# A nanobody against archaeal ribosomal protein uS9

The target was the archaeal small ribosomal subunit protein uS9: MSEMKIVVTSGKRKTATARAVIKPGKGRVRINSVPVEIHQPELARMKIMEPLIIAKELAEKVDIEVKTWGGGFMAQAEAARTAIARALLEFSGDEELRKAFLEYDRTLLVNDVRRKLPKIQGGRGARARRQTSYR

The starting nanobody, numbered sequentially along its chain, was: QVQLQESGGGLVQPGGSLRLSCAASGRTSRILYMSWFRQAPGKEREFVATAYLKLGKTFYADSVQGRFTVSRDNAKNTVYLQMNSLKPEDTAVYYCAIDYRTEDGERIYYWGQGTQVTVSS

Predicted starting complex, target first:
């Protein structure tokens, strides 16, 4: 009982926020009470699963509950993936996992590293090709 | 910075098969995954499938699960969409898209020009 390890982490993307709770378990991951395996839309599910794929062995031994709010569904997916990645690292203390996350994509661990984008983008230009089926 | 070349579209009978390809050139080391989308006339563009280039994994929309397969050429930067058991509702323009990571950590999507797939008797 007193030996149970529980870790709480957060992630943010634009106005979206995620809070992850990780504890020992059997690989159950839920986003807003929905199993990640059926999370919609599919592109968001794909992004959320990135840290779980990288850390597959650890992910199979923990349960993760994530709450997200604010922003749009893709921003929430990015916040959630960061919260999950941080949770996996803090739970395990595994420096090799940290290296794997950073080699894959720094934004798994860092919300906004240095947004020195041209002012002509205004934060929206790069997303001009957003998913029209989800507006 | 990155250029996409799609090929392999065409006309096929229901139940048939077709293989699309998407080759990326230019600064490809920053591509995280390559995805397929499709758009039928009068409908919105929808996700079809993706290959995680760095993770070696694939992901499919529920509507094509079990019929479509994404694979990657060992020559790199080329992904294929093998489409089996094609149905008339698979008729669409198929677009290749990439998720690209800038040095500043921003992710940007680039789109190809599309290739037509028509499933008709």
């Amino acid at each position: 009982m007193s030996e149970m390890k529980i870790v709480v982490t957060s992630g943010k993307r634009k106005t979206a926020t995620a809070r992850a709770v990780i504890k020992p378990g059997k690989g159950r991951v839920r986003i807003n009470s929905v199993p990640v395996e059926i999370h919609q839309p599919e592109l968001a599910r794909m992004k959320i699963m990135e840290p779980l794929i990288i850390a597959k062995e650890l992910a199979e031994k923990v349960d993760i509950e994530v709450k997200t709010w604010g922003g749009g569904f893709m921003a929430q997916a990015e916040a959630a993936r960061t919260a999950i990645a941080r949770a996996l690292l803090e739970f395990s203390g595994d420096e090799e996992l940290r290296k794997a996350f950073l080699e894959y994509d720094r934004t798994l661990l860092v919300n906004d590293v240095r947004r020195k984008l041209p002012k002509i983008q205004g934060g929206r230009g790069a997303r001009a090709r957003r998913q029209t089926s989800y507006r | 910075q990155v250029q996409l070349q799609e090929s392999g579209g065409g006309l096929v009978q229901p139940g048939g098969s077709l293989r699309l390809s998407c080759a990326a050139s230019g600064r490809t080391s920053r591509i995280l995954y390559m995805s397929w989308f499709r758009q039928a006339p009068g409908k919105e563009r929808e996700f079809v499938a993706t290959a995680y280039l760095k993770l070696g994994k694939t992901f499919y929309a529920d509507s094509v699960q079990g019929r479509f397969t994404v694979s990657r050429d060992n020559a790199k930067n080329t992904v294929y969409l093998q489409m089996n058991s094609l149905k008339p509702e698979d008729t669409a323009v198929y677009y290749c898209a990439i998720d690209y990571r800038t040095e500043d950590g921003e992710r940007i999507y680039y789109w190809g020009q599309g290739t037509q797939v028509t499933v008709s008797s």

Every structure and outcome here reflects a computed view of the interface, with nothing measured at the bench.

## CDR2 and CDR3 against the target's helices

We begin with p.Phe59Val + p.Gly105Ser. In this variant, predicted recognition of the target was poorer. The binder's Phe59, in CDR2, had rested against target Arg45 and Met46, while its Gly105, in CDR3, only grazed target Thr107. Valine has less reach than an aromatic ring, but the variant could not be placed reliably, and either substitution could have been responsible. The starting design remained our template, the best so far.

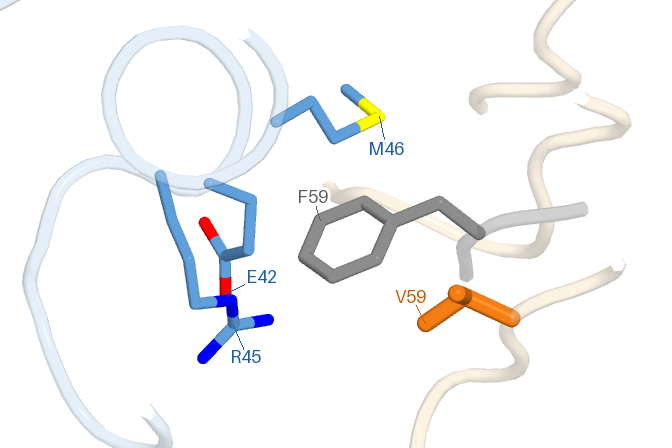
The p.Phe59Val site beside target Glu42, Arg45 and Met46, with the old side chain gray, the new one orange and target residues blue. These views use one predicted model apiece and draw its polar contacts as dashes; some don't hold up in repeat predictions, and the text doesn't count them.

Step two was p.Tyr52Thr, and its predicted engagement with the target faded sharply. The binder's Tyr52, also in CDR2, had hydrogen-bonded to the backbone of target Met46 while lying against that residue and Ile53. With threonine, no dependable arrangement emerged. Its hydroxyl sits close to the main chain and it has no ring, so it probably could do neither job.

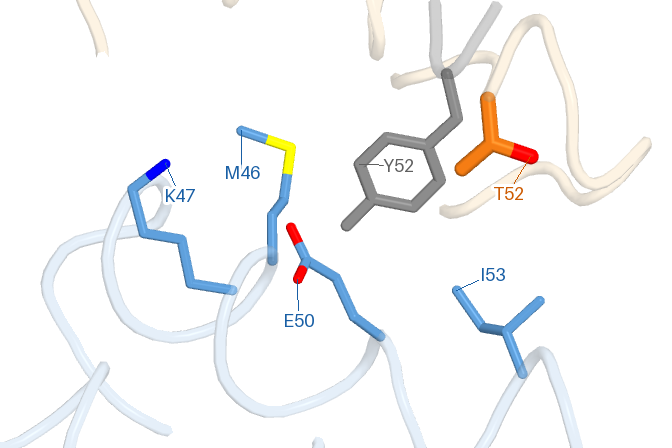
The p.Tyr52Thr site with target Met46, Lys47, Glu50 and Ile53.

With p.Lys57Ile + p.Arg107Val + p.Tyr109Gly, binding was likely to be far poorer. The binder's Lys57 had leaned on target Ile53. In CDR3, Arg107 had formed a salt bridge with target Glu50, despite the target's positive Lys47 and Arg81 nearby, and Tyr109 had hydrogen-bonded to that lysine. Valine and glycine side chains cannot make such bonds, though the variant's uncertain placement left the cause open. The template stood.

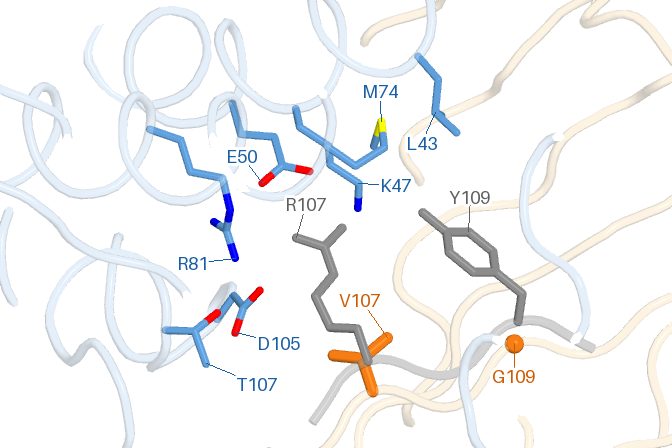
The p.Arg107Val + p.Tyr109Gly sites, laid onto the template's pose, near target Lys47, Glu50, Met74 and Arg81.

## Around target Leu43, Lys47 and Arg13

When p.Tyr33Phe + p.Lys57Glu + p.Glu106Asp was modeled, the complex was stabilized. In CDR1, the binder's Tyr33 had touched target Met46 and hydrogen-bonded to Lys47. Phenylalanine gave up that bond and nestled against target Leu43, Met46 and Lys47. The new Glu57 kept target Ile53 and paired with target Lys56, while Asp106 bridged to target Arg13, where glutamate had found no steady partner.

The binder also shifted. Its Phe37 reached target Leu43, its Phe59 moved from target Met46 to Ile53, and its Arg101 came near the like-charged target Arg13. Nonpolar contact and charge pairing may both have helped, and we carried all three substitutions forward as the template.

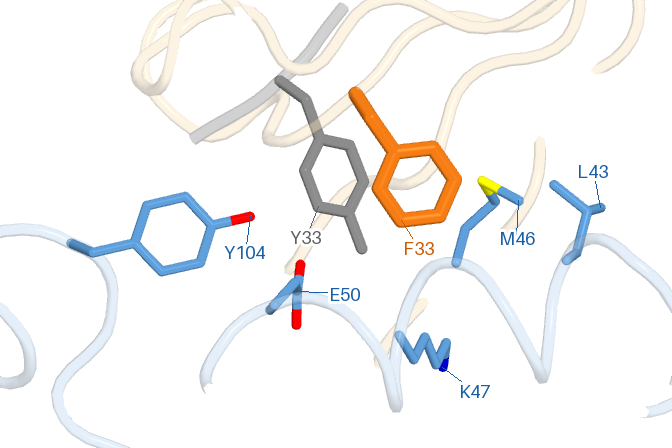
The p.Tyr33Phe site among target Leu43, Met46, Lys47 and Glu50.

In the p.Tyr52Arg + p.Tyr110Asn variant, predicted recognition was much poorer. The binder's Tyr52 had held its bond to the target Met46 backbone and lain against Met46, Glu50 and Ile53, whereas its Tyr110 had no consistent contact. You might imagine arginine pairing with target Glu50, but no credible pose appeared. Losing the ring at 52 was the likelier cause, although an indirect effect from 110 remained possible.

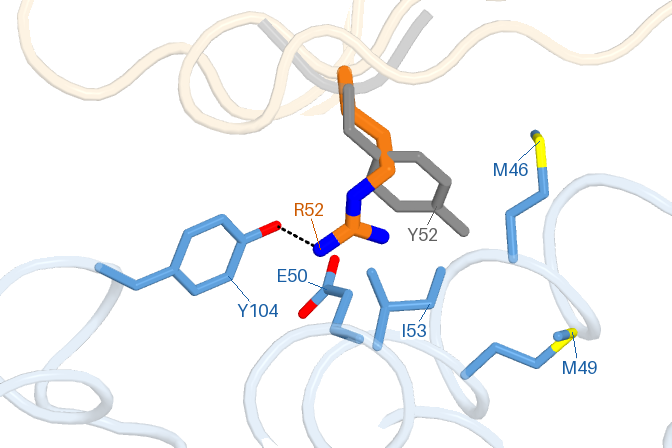
The p.Tyr52Arg site with target Met46, Met49, Glu50 and Ile53.

Step six was p.Ile108Thr + p.Tyr109Glu, and predicted engagement intensified. The binder's Ile108 had touched target Arg127, and threonine let go of it. Tyr109 had hydrogen-bonded to target Lys47 and lain against it and Met74; glutamate instead met target Leu43. The pose moved, bringing binder Phe47 onto target Met46 and breaking a salt bridge between binder Arg107 and target Glu78.

These contacts did not readily explain the gain, though an acid may have suited the positive charge nearby. This variant became the template.

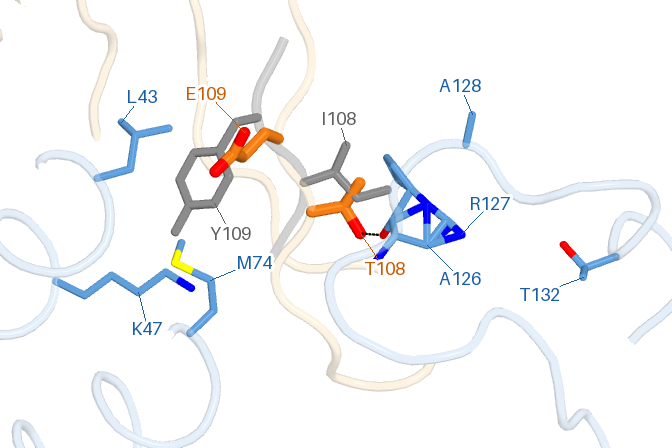
The p.Ile108Thr + p.Tyr109Glu sites with target Leu43, Lys47, Met74 and Arg127.

With p.Leu55Val + p.Asp106Lys + p.Arg107Ser, binding was expected to be far poorer. The binder's Leu55, in CDR2, had fitted against target Ile53, Ile54 and Tyr104, which the shorter valine only brushed. Lys106 exchanged the salt bridge to target Arg13 for a position near the like-charged Lys14. Ser107 hydrogen-bonded to target Glu78 and escaped arginine's positive neighbors, but lost the bridge to Glu50. Binder Arg101 also drew near target Lys47. Any of these could have contributed, and the template stayed.

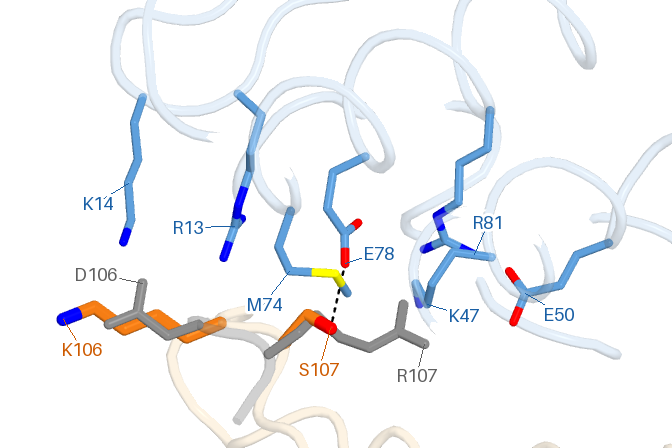
The p.Asp106Lys + p.Arg107Ser sites with target Arg13, Lys14, Glu50 and Glu78.

When p.Phe33Tyr + p.Glu57Lys + p.Glu109Asp was modeled, the complex was strongly destabilized. Binder positions 33 and 57 had returned to their starting residues. Tyr33 kept target Leu43 and Met46 but lost phenylalanine's contact with Lys47, without recovering its old hydrogen bond. Lys57 touched target Ile53 just as glutamate had, and Asp109 scarcely reached target Leu43. Perhaps the hydroxyl fitted poorly, or the lysine disfavored a basic target; this step could not separate them.

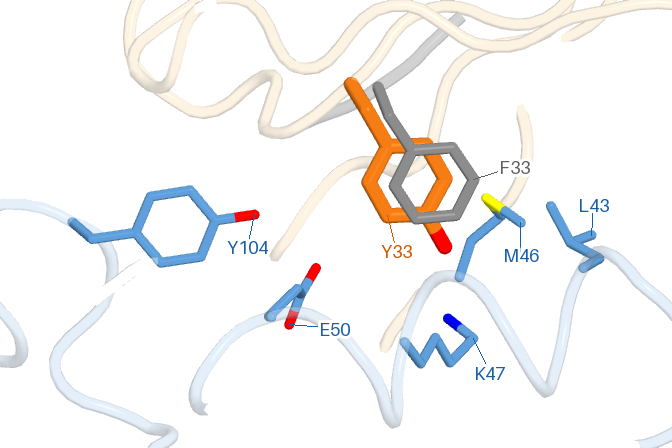
The p.Phe33Tyr site among target Leu43, Met46, Lys47 and Glu50.

## Binder Tyr52 and the charges of CDR3

In the p.Tyr52Asn + p.Asp99Gln + p.Arg101Ser variant, predicted recognition was far poorer. Alongside the binder's Tyr52 ring and its backbone bond, this removed the charges behind the CDR3 salt bridges from Asp99 to target Lys47 and from Arg101 to target Asp105. The replacements were all polar but neutral, and the variant found no trustworthy position on the target.

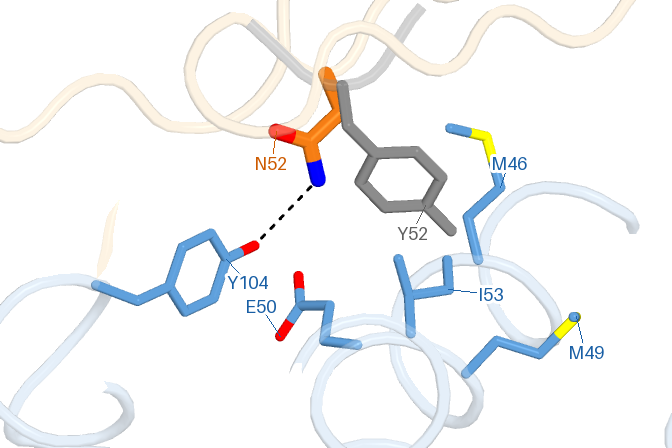
The p.Tyr52Asn site, from the triple substitution, with target Met46, Glu50 and Ile53.

Step ten was p.Tyr52Asn + p.Asp99Ala, and predicted engagement again faded steeply, with no reliable placement. Keeping binder Arg101 was therefore not enough. Asparagine presumably could not cover target Met46, Glu50 and Ile53 as tyrosine had, and alanine offered target Lys47 no charge. Since binder Asp99 never changed alone, its own importance stayed uncertain. We kept the template.

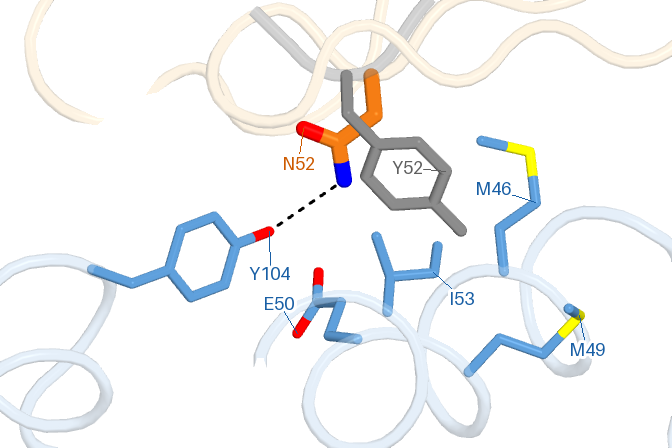
The p.Tyr52Asn site, from the double substitution, with target Met46, Glu50 and Ile53.

With p.Glu109Asp alone, binding was likely to be comparable. The shorter acid touched target Leu43 as the binder's glutamate had, and the template kept Glu109. Now think back to step eight. Because this substitution was tolerated by itself, that large loss pointed toward the reversions at binder 33 and 57, singly or in combination with the other changes.

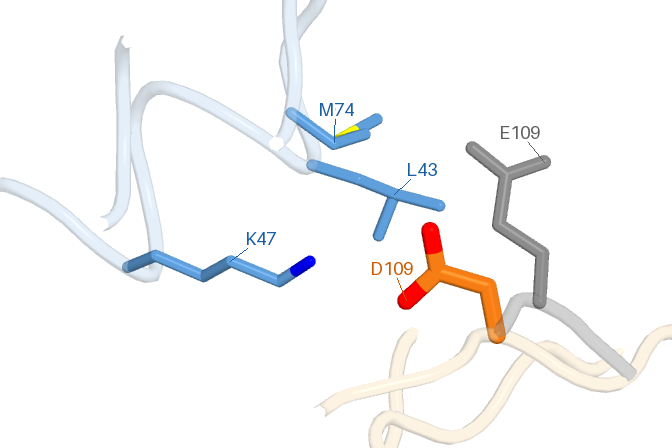
The p.Glu109Asp site with target Leu43, Lys47 and Met74.

## CDR1 and the middle of CDR3

When p.Ser35Gln was modeled, the complex was destabilized. The binder's Ser35, in CDR1, had just skimmed target Leu43, and glutamine made only glancing contact with Leu43 and Met46. Binder Asp99 gained contact with target Leu43, but the framework's Phe37 lost it, and binder Phe47 lost target Met46. The longer polar side chain seemed to ease those rings away from their nonpolar partners.

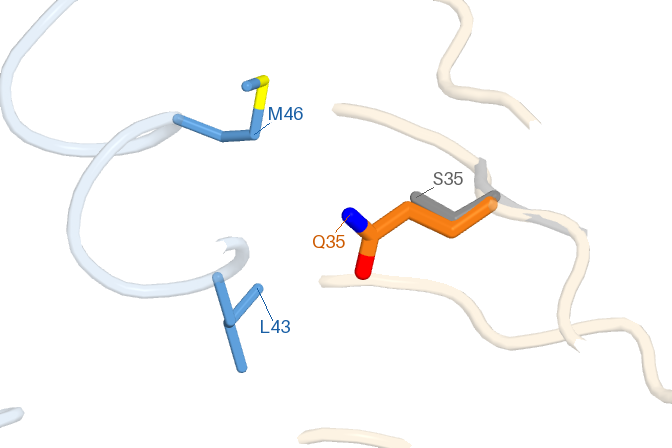
The p.Ser35Gln site by target Leu43 and Met46, with the old binder laid onto the new pose.

In the p.Gly105Gln + p.Arg107Tyr variant, predicted recognition was poorer. The binder's Gly105 had hardly met target Arg13, whereas Gln105 made a backbone hydrogen bond to it. Tyr107 preserved arginine's contact with target Lys47 and Glu78 and hydrogen-bonded to target Asp105, but the salt bridge to Glu50 disappeared and the pose shifted. That bridge, or glycine's flexibility, may have been worth more than the new bonds.

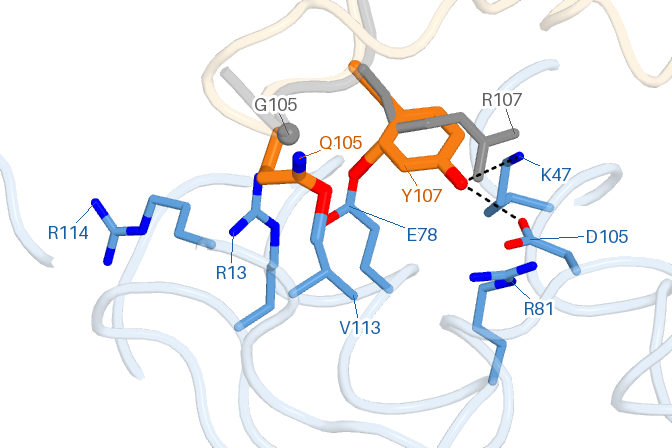
The p.Gly105Gln + p.Arg107Tyr sites with target Arg13, Lys47, Glu78 and Asp105.

Step fourteen was p.Ser35Val + p.Thr50Leu + p.Asp106Gln, and predicted engagement faded markedly. The binder's Val35 now pressed against target Met46, and Leu50 in CDR2 touched it as threonine had. Neutral Gln106 only skirted target Arg13 and Lys14, giving up aspartate's salt bridge. That loss was a plausible cause, as was crowding around the methionine. The template was unchanged.

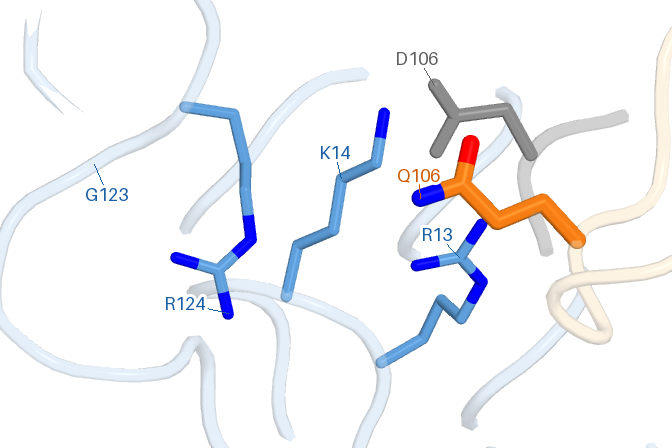
The p.Asp106Gln site with target Arg13, Lys14 and Arg124.

With p.Leu32Ile + p.Ser35Gln, binding was likely to be far poorer. The binder's Leu32, in CDR1, had rested on target Tyr104, while isoleucine only grazed it and Glu50. Gln35 again made marginal contacts. Binder Phe47 lost target Met46, binder Tyr52 lost target Glu50, and binder Asp99 approached that like-charged glutamate. The drop exceeded that of p.Ser35Gln alone, suggesting that isoleucine's different branching added a cost.

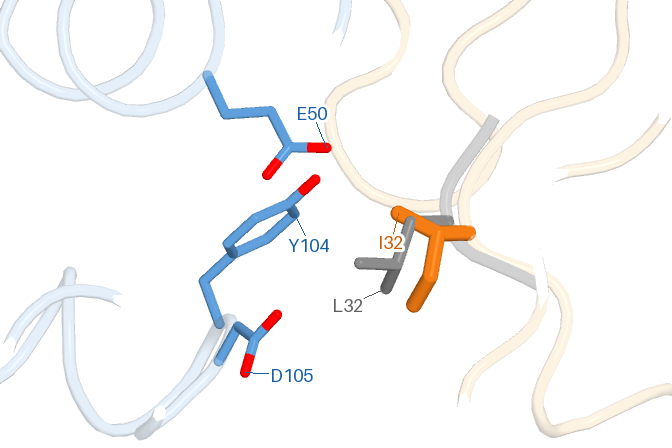
The p.Leu32Ile site with target Glu50, Tyr104 and Asp105.

When p.Thr108Asp was modeled, the complex was stabilized, and the variant became the template. Neither threonine nor aspartate at this binder CDR3 position touched the target consistently, so direct contacts did not explain it. A longer-range attraction to the basic stretch around target Arg127 was one possibility, and a change in the loop's shape was another.

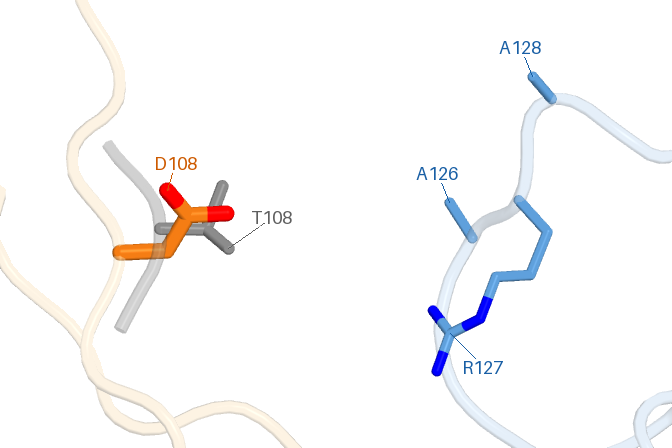
The p.Thr108Asp site near target Ala126, Arg127 and Ala128.

## What this target wants

That last variant was the best overall, predicted to bind far better than the start through a confidently modeled interface. It carried p.Tyr33Phe + p.Lys57Glu + p.Glu106Asp + p.Ile108Asp + p.Tyr109Glu.

Its sequence was: QVQLQESGGGLVQPGGSLRLSCAASGRTSRILFMSWFRQAPGKEREFVATAYLKLGETFYADSVQGRFTVSRDNAKNTVYLQMNSLKPEDTAVYYCAIDYRTEDGDRDEYWGQGTQVTVSS

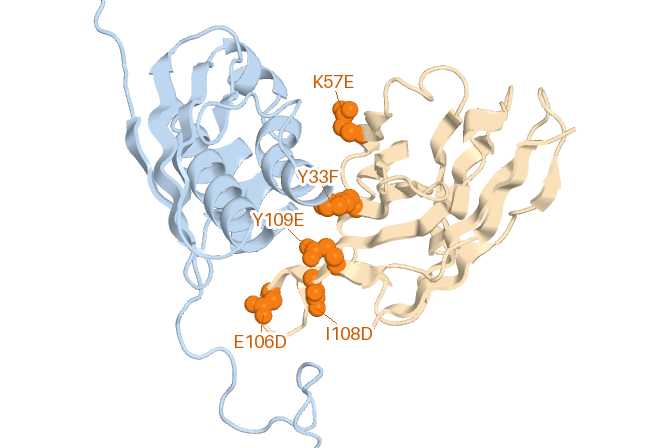
The whole final complex, with the target pale blue, the binder pale orange and side chains that differ from the start as orange spheres.

The predictions favored aromatic cover for the target's helical patch of Leu43, Met46 and Ile53, supplied by binder Phe33, Phe37, Phe47, Tyr52 and Phe59. Tyr52 had the clearest support, combining a ring with a bond to the target Met46 backbone. They also favored leucines at binder 32 and 55 against target Tyr104, and a small serine at 35.

Around that patch, they favored matched charges. In the final model, binder Asp99 and Glu109 paired with target Lys47, and binder Asp106 with target Arg13. Binder Arg101 bridged to target Asp105, and binder Arg107 to both that aspartate and target Glu50. Acids were also favored at binder 57 and 108, and either acid served at 109, although many of these preferences rested on grouped substitutions.

What the predictions disfavored was replacing binder Tyr52, enlarging Ser35, shortening or rebranching those leucines, and neutralizing or reversing the paired charges of CDR3.